An isoleucine on one of the target's helices sits between two very different neighborhoods: lysines on one side, and a greasy stretch of leucine, methionine and valines on the other. The target is a Tll0287-like domain-containing protein from Flavobacteriaceae, and our binder is a helical miniprotein of 72 residues. Nothing here is measured; every structure and every outcome is predicted.

Here is the target: MKKAFFLLATIFVFSCKDSPKVNDGNTIDRIDTIDTNKTSLINDSIFLEKGKNYAQSTQKILGKNLMASLQKNGAVGAVEFCNEKAYPLTDSMAVVHNAKIKRVSDKPRNANNQASENELEYIEFFKSKINNKESYEPIVENNNGKINYYSPIVTNTMCLNCHGIPETNIDPKVTQILNDRYPYDQATGYKENEVRGIWSITFNNEQNK

And here is the starting binder: NLIKGMMMMLRAMGMDEEKVQELESKLEEAGGDLDAMKQAMEDFLEEYVDEDDYDEYAFMFEYFADAMEENQ

That isoleucine is the target's Ile61. The binder's first helix lies along target residues Pro88 to Val96, while its fourth runs past Ser57, Ile61, Lys64 and Lys72.

## Variant 1: E56Y and E62F

Binder Glu56 grazes target Lys64, Asn65, Ala68 and Lys72, while Glu62 has no steady partner. Computationally, the binder carrying E56Y and E62F binds far less well than the starting design. No reliable pose emerges, and we cannot divide the blame between the two new rings.

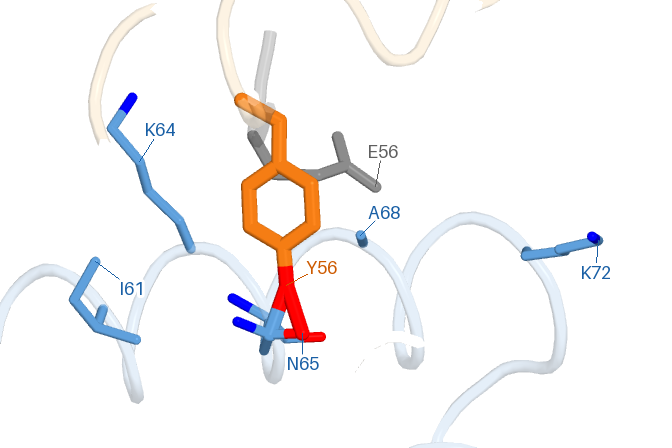
E56Y near target Lys64, Asn65, Ala68 and Lys72, with the old side chain in gray, the new one in orange and target residues in blue. These views use one predicted model apiece and draw its polar contacts as dashes; the text goes by what most predictions agree on, which may be fewer bonds.

## Variant 2: F59Y

Binder Phe59 rests against target Lys60, Ile61 and Lys64. If F59Y were made, binding would probably improve, so we carry it forward. Tyrosine keeps those contacts, and binder Asp55 gains a salt bridge to target Lys64, though binder Met9 loses Leu89. A ring with a polar tip may suit lysines, which have greasy stems and charged ends.

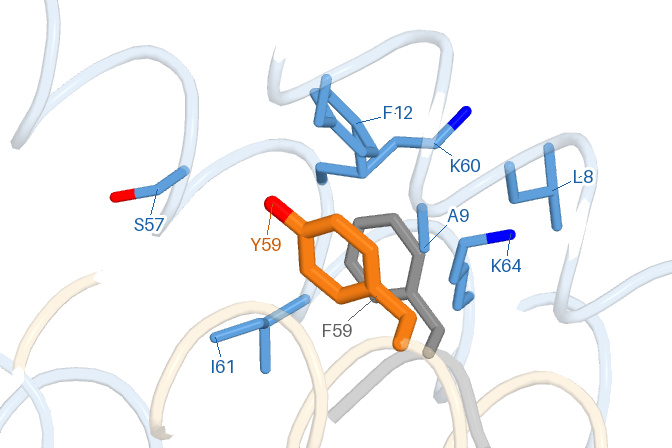
F59Y beside target Lys60, Ile61 and Lys64.

## Variant 3: Y59D

Now Y59D replaces that ring on target Lys60, Ile61 and Lys64 with a short acid. The way I read the prediction, this is a large loss for binding. The binder finds no dependable pose. An acid near lysines sounds attractive, but it probably cannot replace the ring's broad nonpolar surface.

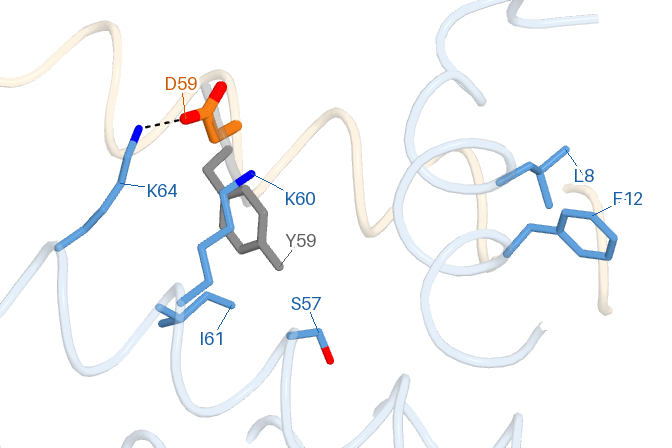
Y59D near target Lys60, Ile61 and Lys64.

## Variant 4: G5K and Y59L

Binder Gly5 skims target Ser92, Val95 and Val96, and Tyr59 still covers Lys60, Ile61 and Lys64. We are evaluating G5K with Y59L, and the predicted result is a much looser binder than the best design so far. The pose becomes uncertain. Lysine may crowd a close approach, leucine may be a poor substitute for a ring, or both.

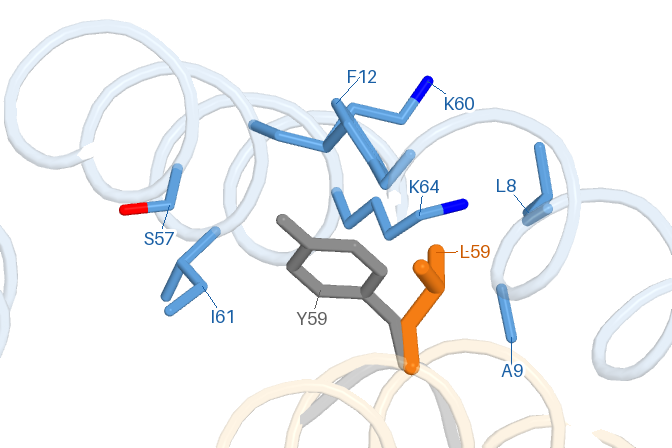
Y59L, laid onto the earlier design's pose, near target Lys60, Ile61 and Lys64.

## Variant 5: E56Y

Next comes E56Y alone, where binder Glu56 now leans on target Lys64 and Asn65. This variant's affinity probably sinks below the best design so far. Tyrosine keeps both neighbors and adds Ala68, but binder Asp55 loses its salt bridge to Lys64. The ring may be too bulky for this spot.

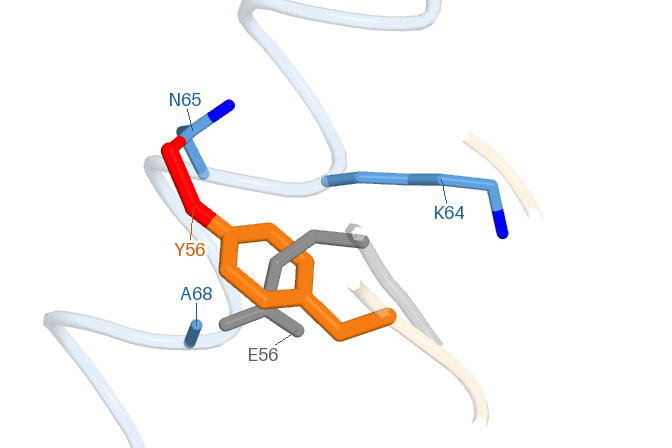
E56Y beside target Lys64, Asn65 and Ala68.

## Variant 6: Y63F

Binder Tyr63 hydrogen-bonds to target Ser57 and His97, and also presses against them and Met93. With Y63F, predicted binding comes out stronger, and we keep it. The hydrogen bonds go, and phenylalanine touches target Ser57, Met93 and Val96. Elsewhere, binder Leu2 leaves Val96 and Glu56 shifts from Asn65 toward Ala68. Perhaps those hydrogen bonds never repaid the cost of taking a hydroxyl out of water.

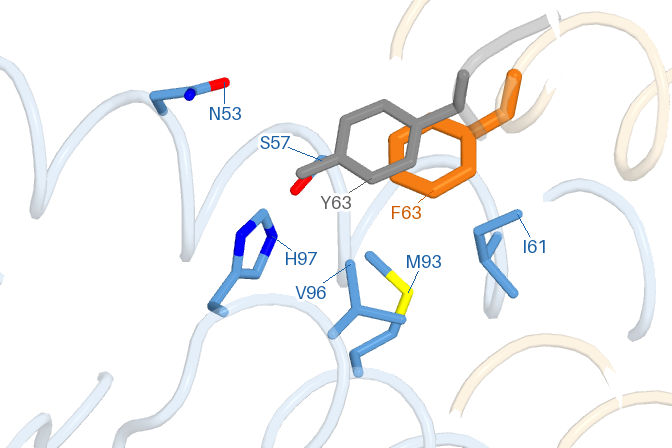
Y63F among target Ser57, Ile61, Met93, Val96 and His97.

## Variant 7: R11K and Y59A

Binder Arg11 makes no lasting contact, whereas Tyr59 lies across target Lys60, Ile61 and Lys64. Computationally, the binder carrying R11K and Y59A compares very unfavorably with the best design so far. Lys11 stays clear of the target, and Ala59 reaches only Lys64. Binder Met9 gains a backbone hydrogen bond to target Ser92. I suspect the missing ring, although this pair cannot isolate it.

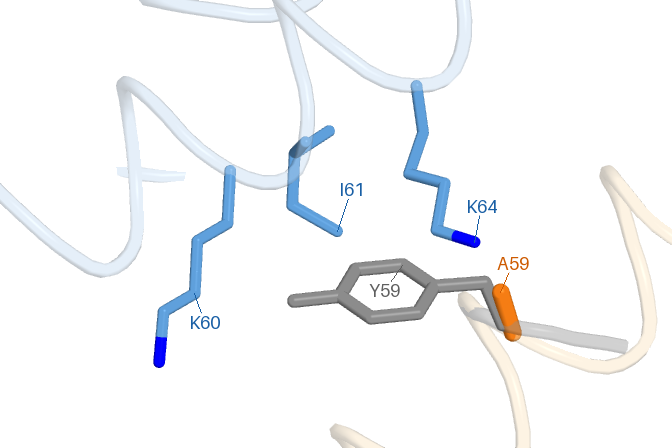
Y59A near target Lys60, Ile61 and Lys64.

## Variant 8: E56L and M60I

Binder Glu56 now touches target Ala68 and forms a salt bridge with Lys72, while Met60 only brushes Ile61. If E56L and M60I were made, binding would probably improve greatly, and both go forward. Leu56 settles against target Lys64 and Asn65, and Ile60 packs onto Ile61. Closer nonpolar packing seems to outweigh the lost salt bridge, but the credit belongs to the pair.

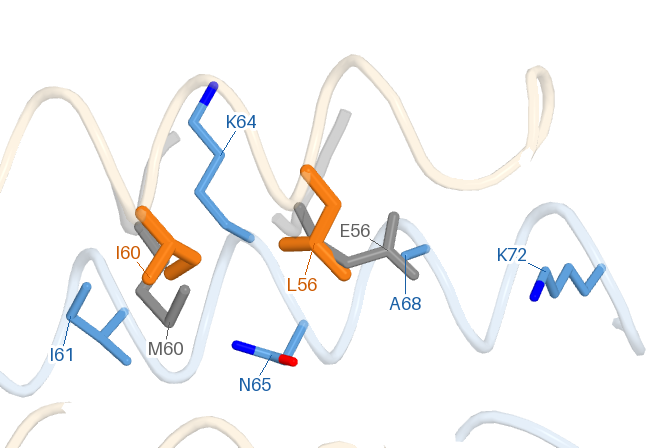
E56L and M60I with target Ile61, Lys64, Asn65, Ala68 and Lys72.

## Variant 9: K19D and D52E

Binder Lys19 has no steady partner, and Asp52 scarcely reaches target Lys72. As I see the prediction, K19D with D52E is a non-event for binding, so we leave them behind. Asp19 remains out of contact, while the longer Glu52 makes a salt bridge with Lys72. Surrounding water may blunt that bridge's value.

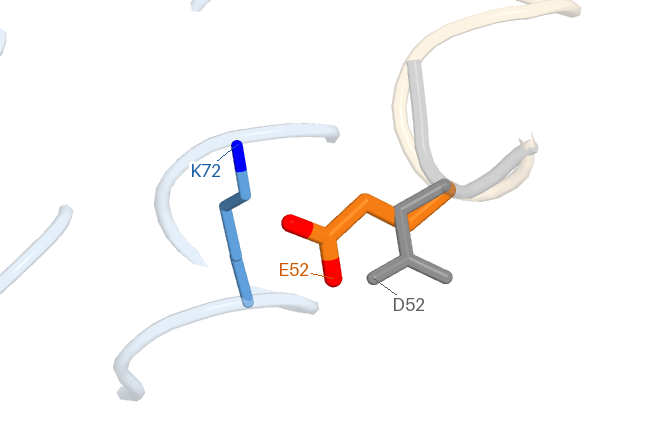
D52E beside target Lys72.

## Variant 10: F64Y

Binder Phe64 sits on target Val96. We are evaluating F64Y, and the modelled result is a much looser binder than the best design so far. Tyrosine still sits on Val96, so the contacts do not explain the drop. Possibly the hydroxyl lands somewhere with no room or no polar partner.

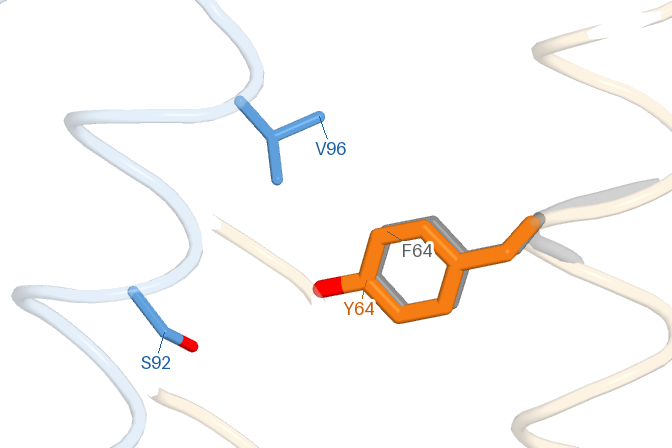
F64Y near target Ser92 and Val96.

## Variant 11: L56V

L56V shortens the binder side chain lying against target Lys64 and Asn65. This variant's predicted affinity falls below the best design so far. Valine only grazes Lys64, Asn65 and Ala68, and binder Ile60 loses Ile61, although binder Met13 picks up Asn65. Valine probably lacks the reach, and it is also a poorer helix former.

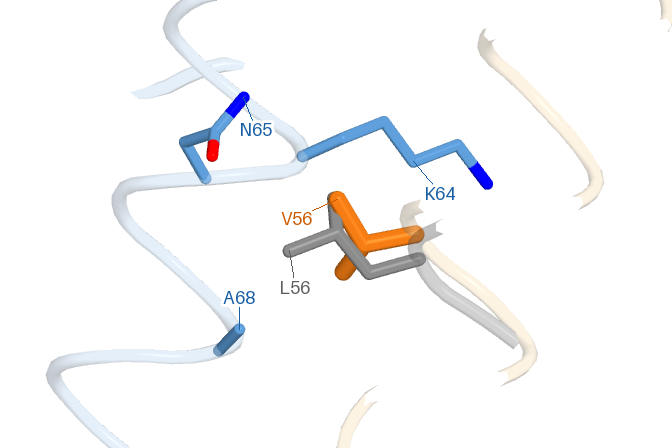
L56V near target Lys64, Asn65 and Ala68.

## Variant 12: L2Y

L2Y enlarges binder Leu2, which by now hardly meets target Val96. With this substitution, computed binding comes out weaker than for the best design so far. Tyrosine actually makes firmer contact with Val96, so the contacts leave this result unexplained.

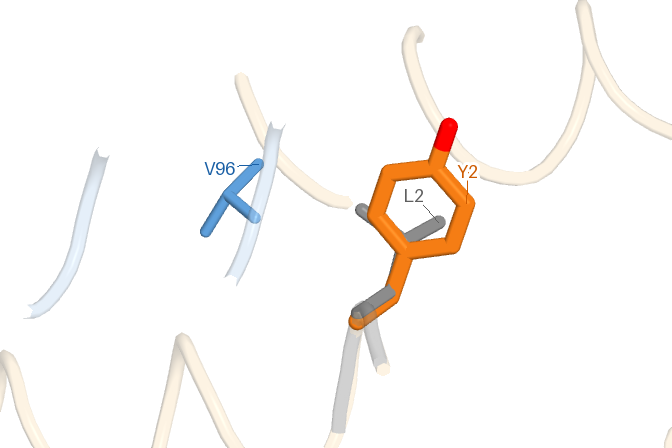
L2Y beside target Val96.

## Variant 13: A67L

Binder Ala67 has no regular contact with the target. Computationally, the binder carrying A67L binds comparably to the best design so far, and we keep alanine. Leucine just skims target Val96, probably burying too little surface to matter.

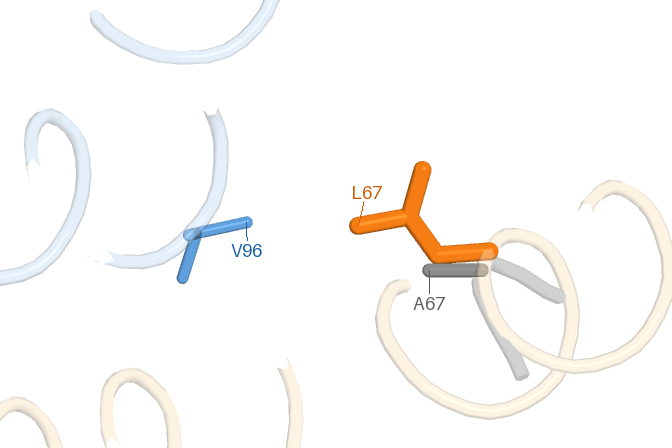
A67L near target Val96.

## Variant 14: D55E

Binder Asp55 once paired with target Lys64, but now has no steady partner. If D55E were made, binding would probably be about the same, and aspartate stays. Glutamate finds no partner either, presumably leaving the same charge in water.

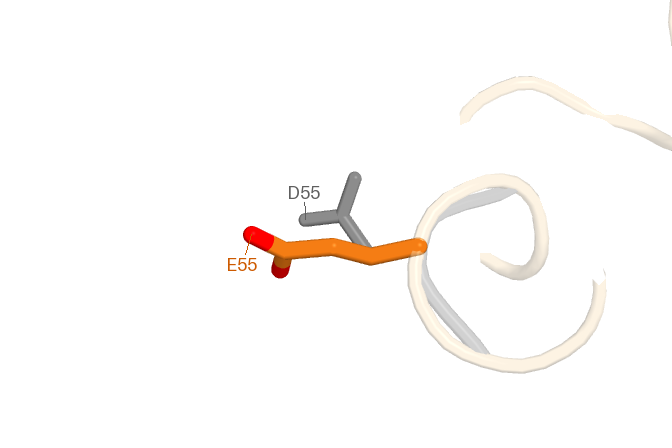
D55E, with no target residue close enough to be drawn.

## Variant 15: A12G and Y59H

Binder Ala12 nestles against target Pro88 and Leu89, and Tyr59 against Ile61 and Lys64. To my eye, the prediction makes A12G with Y59H a heavy loss for binding. There is no trustworthy pose. Glycine removes a packing methyl and can loosen a helix, while histidine is smaller and more polar than tyrosine; either could be responsible.

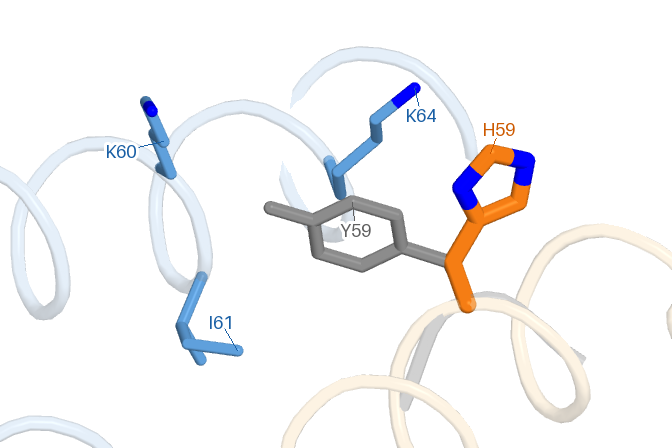
Y59H, laid onto the earlier design's pose, near target Lys60, Ile61 and Lys64.

## Variant 16: M13I and L56W

Binder Met13 lightly touches target Asn65, Lys85 and Leu89, and Leu56 lies on Lys64 and Asn65. Here we evaluate M13I with L56W, and the expected result is a far looser binder than the best design so far. Both new residues keep their neighbors, and binder Leu2 regains Val96. However, binder Asp53 loses its salt bridge to Lys72, and Ile60 loses Ile61. Tryptophan may wedge the helices apart, though M13I could contribute.

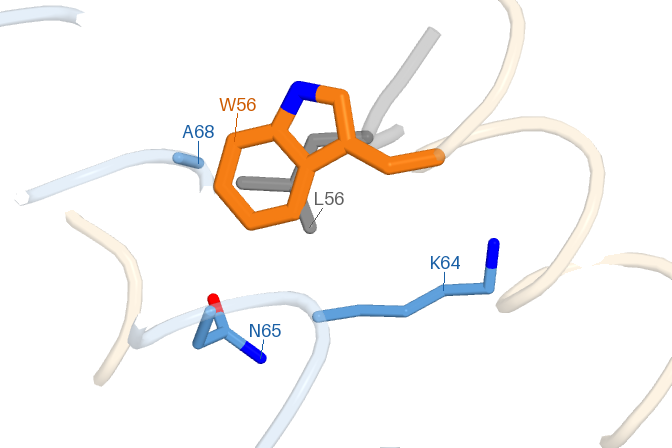
L56W beside target Lys64, Asn65 and Ala68.

## Variant 17: K4R

K4R changes a binder lysine that rests on target Val95. This variant's affinity probably stays level with the best design so far, so lysine remains. Arginine rests on Val95 too, suggesting that either long stem will serve.

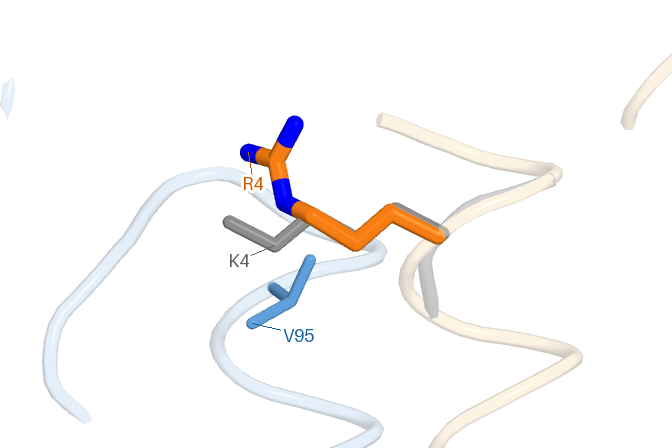
K4R beside target Val95.

## Variant 18: D52E

Now we take D52E alone, where binder Asp52 only just reaches target Lys72. Predicted binding comes out about equal to the best design so far, and we do not adopt it. Glutamate again touches Lys72 and forms a salt bridge. Binder Asp53 already pairs with that lysine, so another acid may add little.

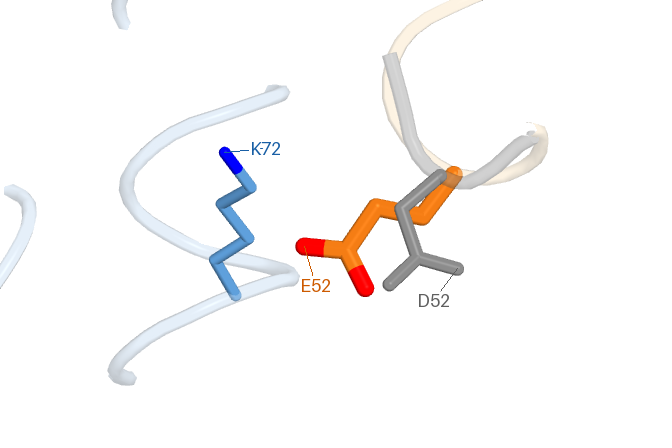
D52E reaching toward target Lys72.

## What this target wants

The best design overall is variant 8, carrying E56L, F59Y, M60I and Y63F. It is predicted to bind far better than the start, with a confidently modelled interface.

Here is its sequence: NLIKGMMMMLRAMGMDEEKVQELESKLEEAGGDLDAMKQAMEDFLEEYVDEDDYDLYAYIFEFFADAMEENQ

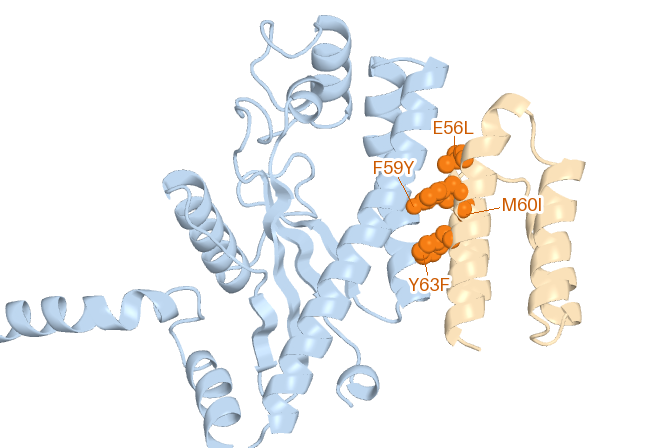
The final complex, with the target in pale blue, the binder in pale orange and the side chains that differ from the start as orange spheres.

The predictions favor well-fitted nonpolar packing around target Ile61. On the binder's fourth helix, that means a ring at 59, preferably tyrosine, against target Ile61 and Lys64. It means phenylalanine at 63, against Ile61, Met93 and Val96, and at 64, against Val96. Leucine at 56 and isoleucine at 60 are favored as a pair, with Asp53 meeting target Lys72 at the edge.

On the binder's first helix, Met8, Met9 and Ala12 cover much of the target's stretch from Pro88 to Val95, though none is tested alone. Position 4 accepts lysine or arginine.

The predictions argue against tyrosine at binder positions 2, 63 and 64, aspartate at 59, and valine or, probably, bulky rings at 56. An extra salt bridge at the rim brings no predicted gain; this target seems to reward side chains of the right size and polarity at the center.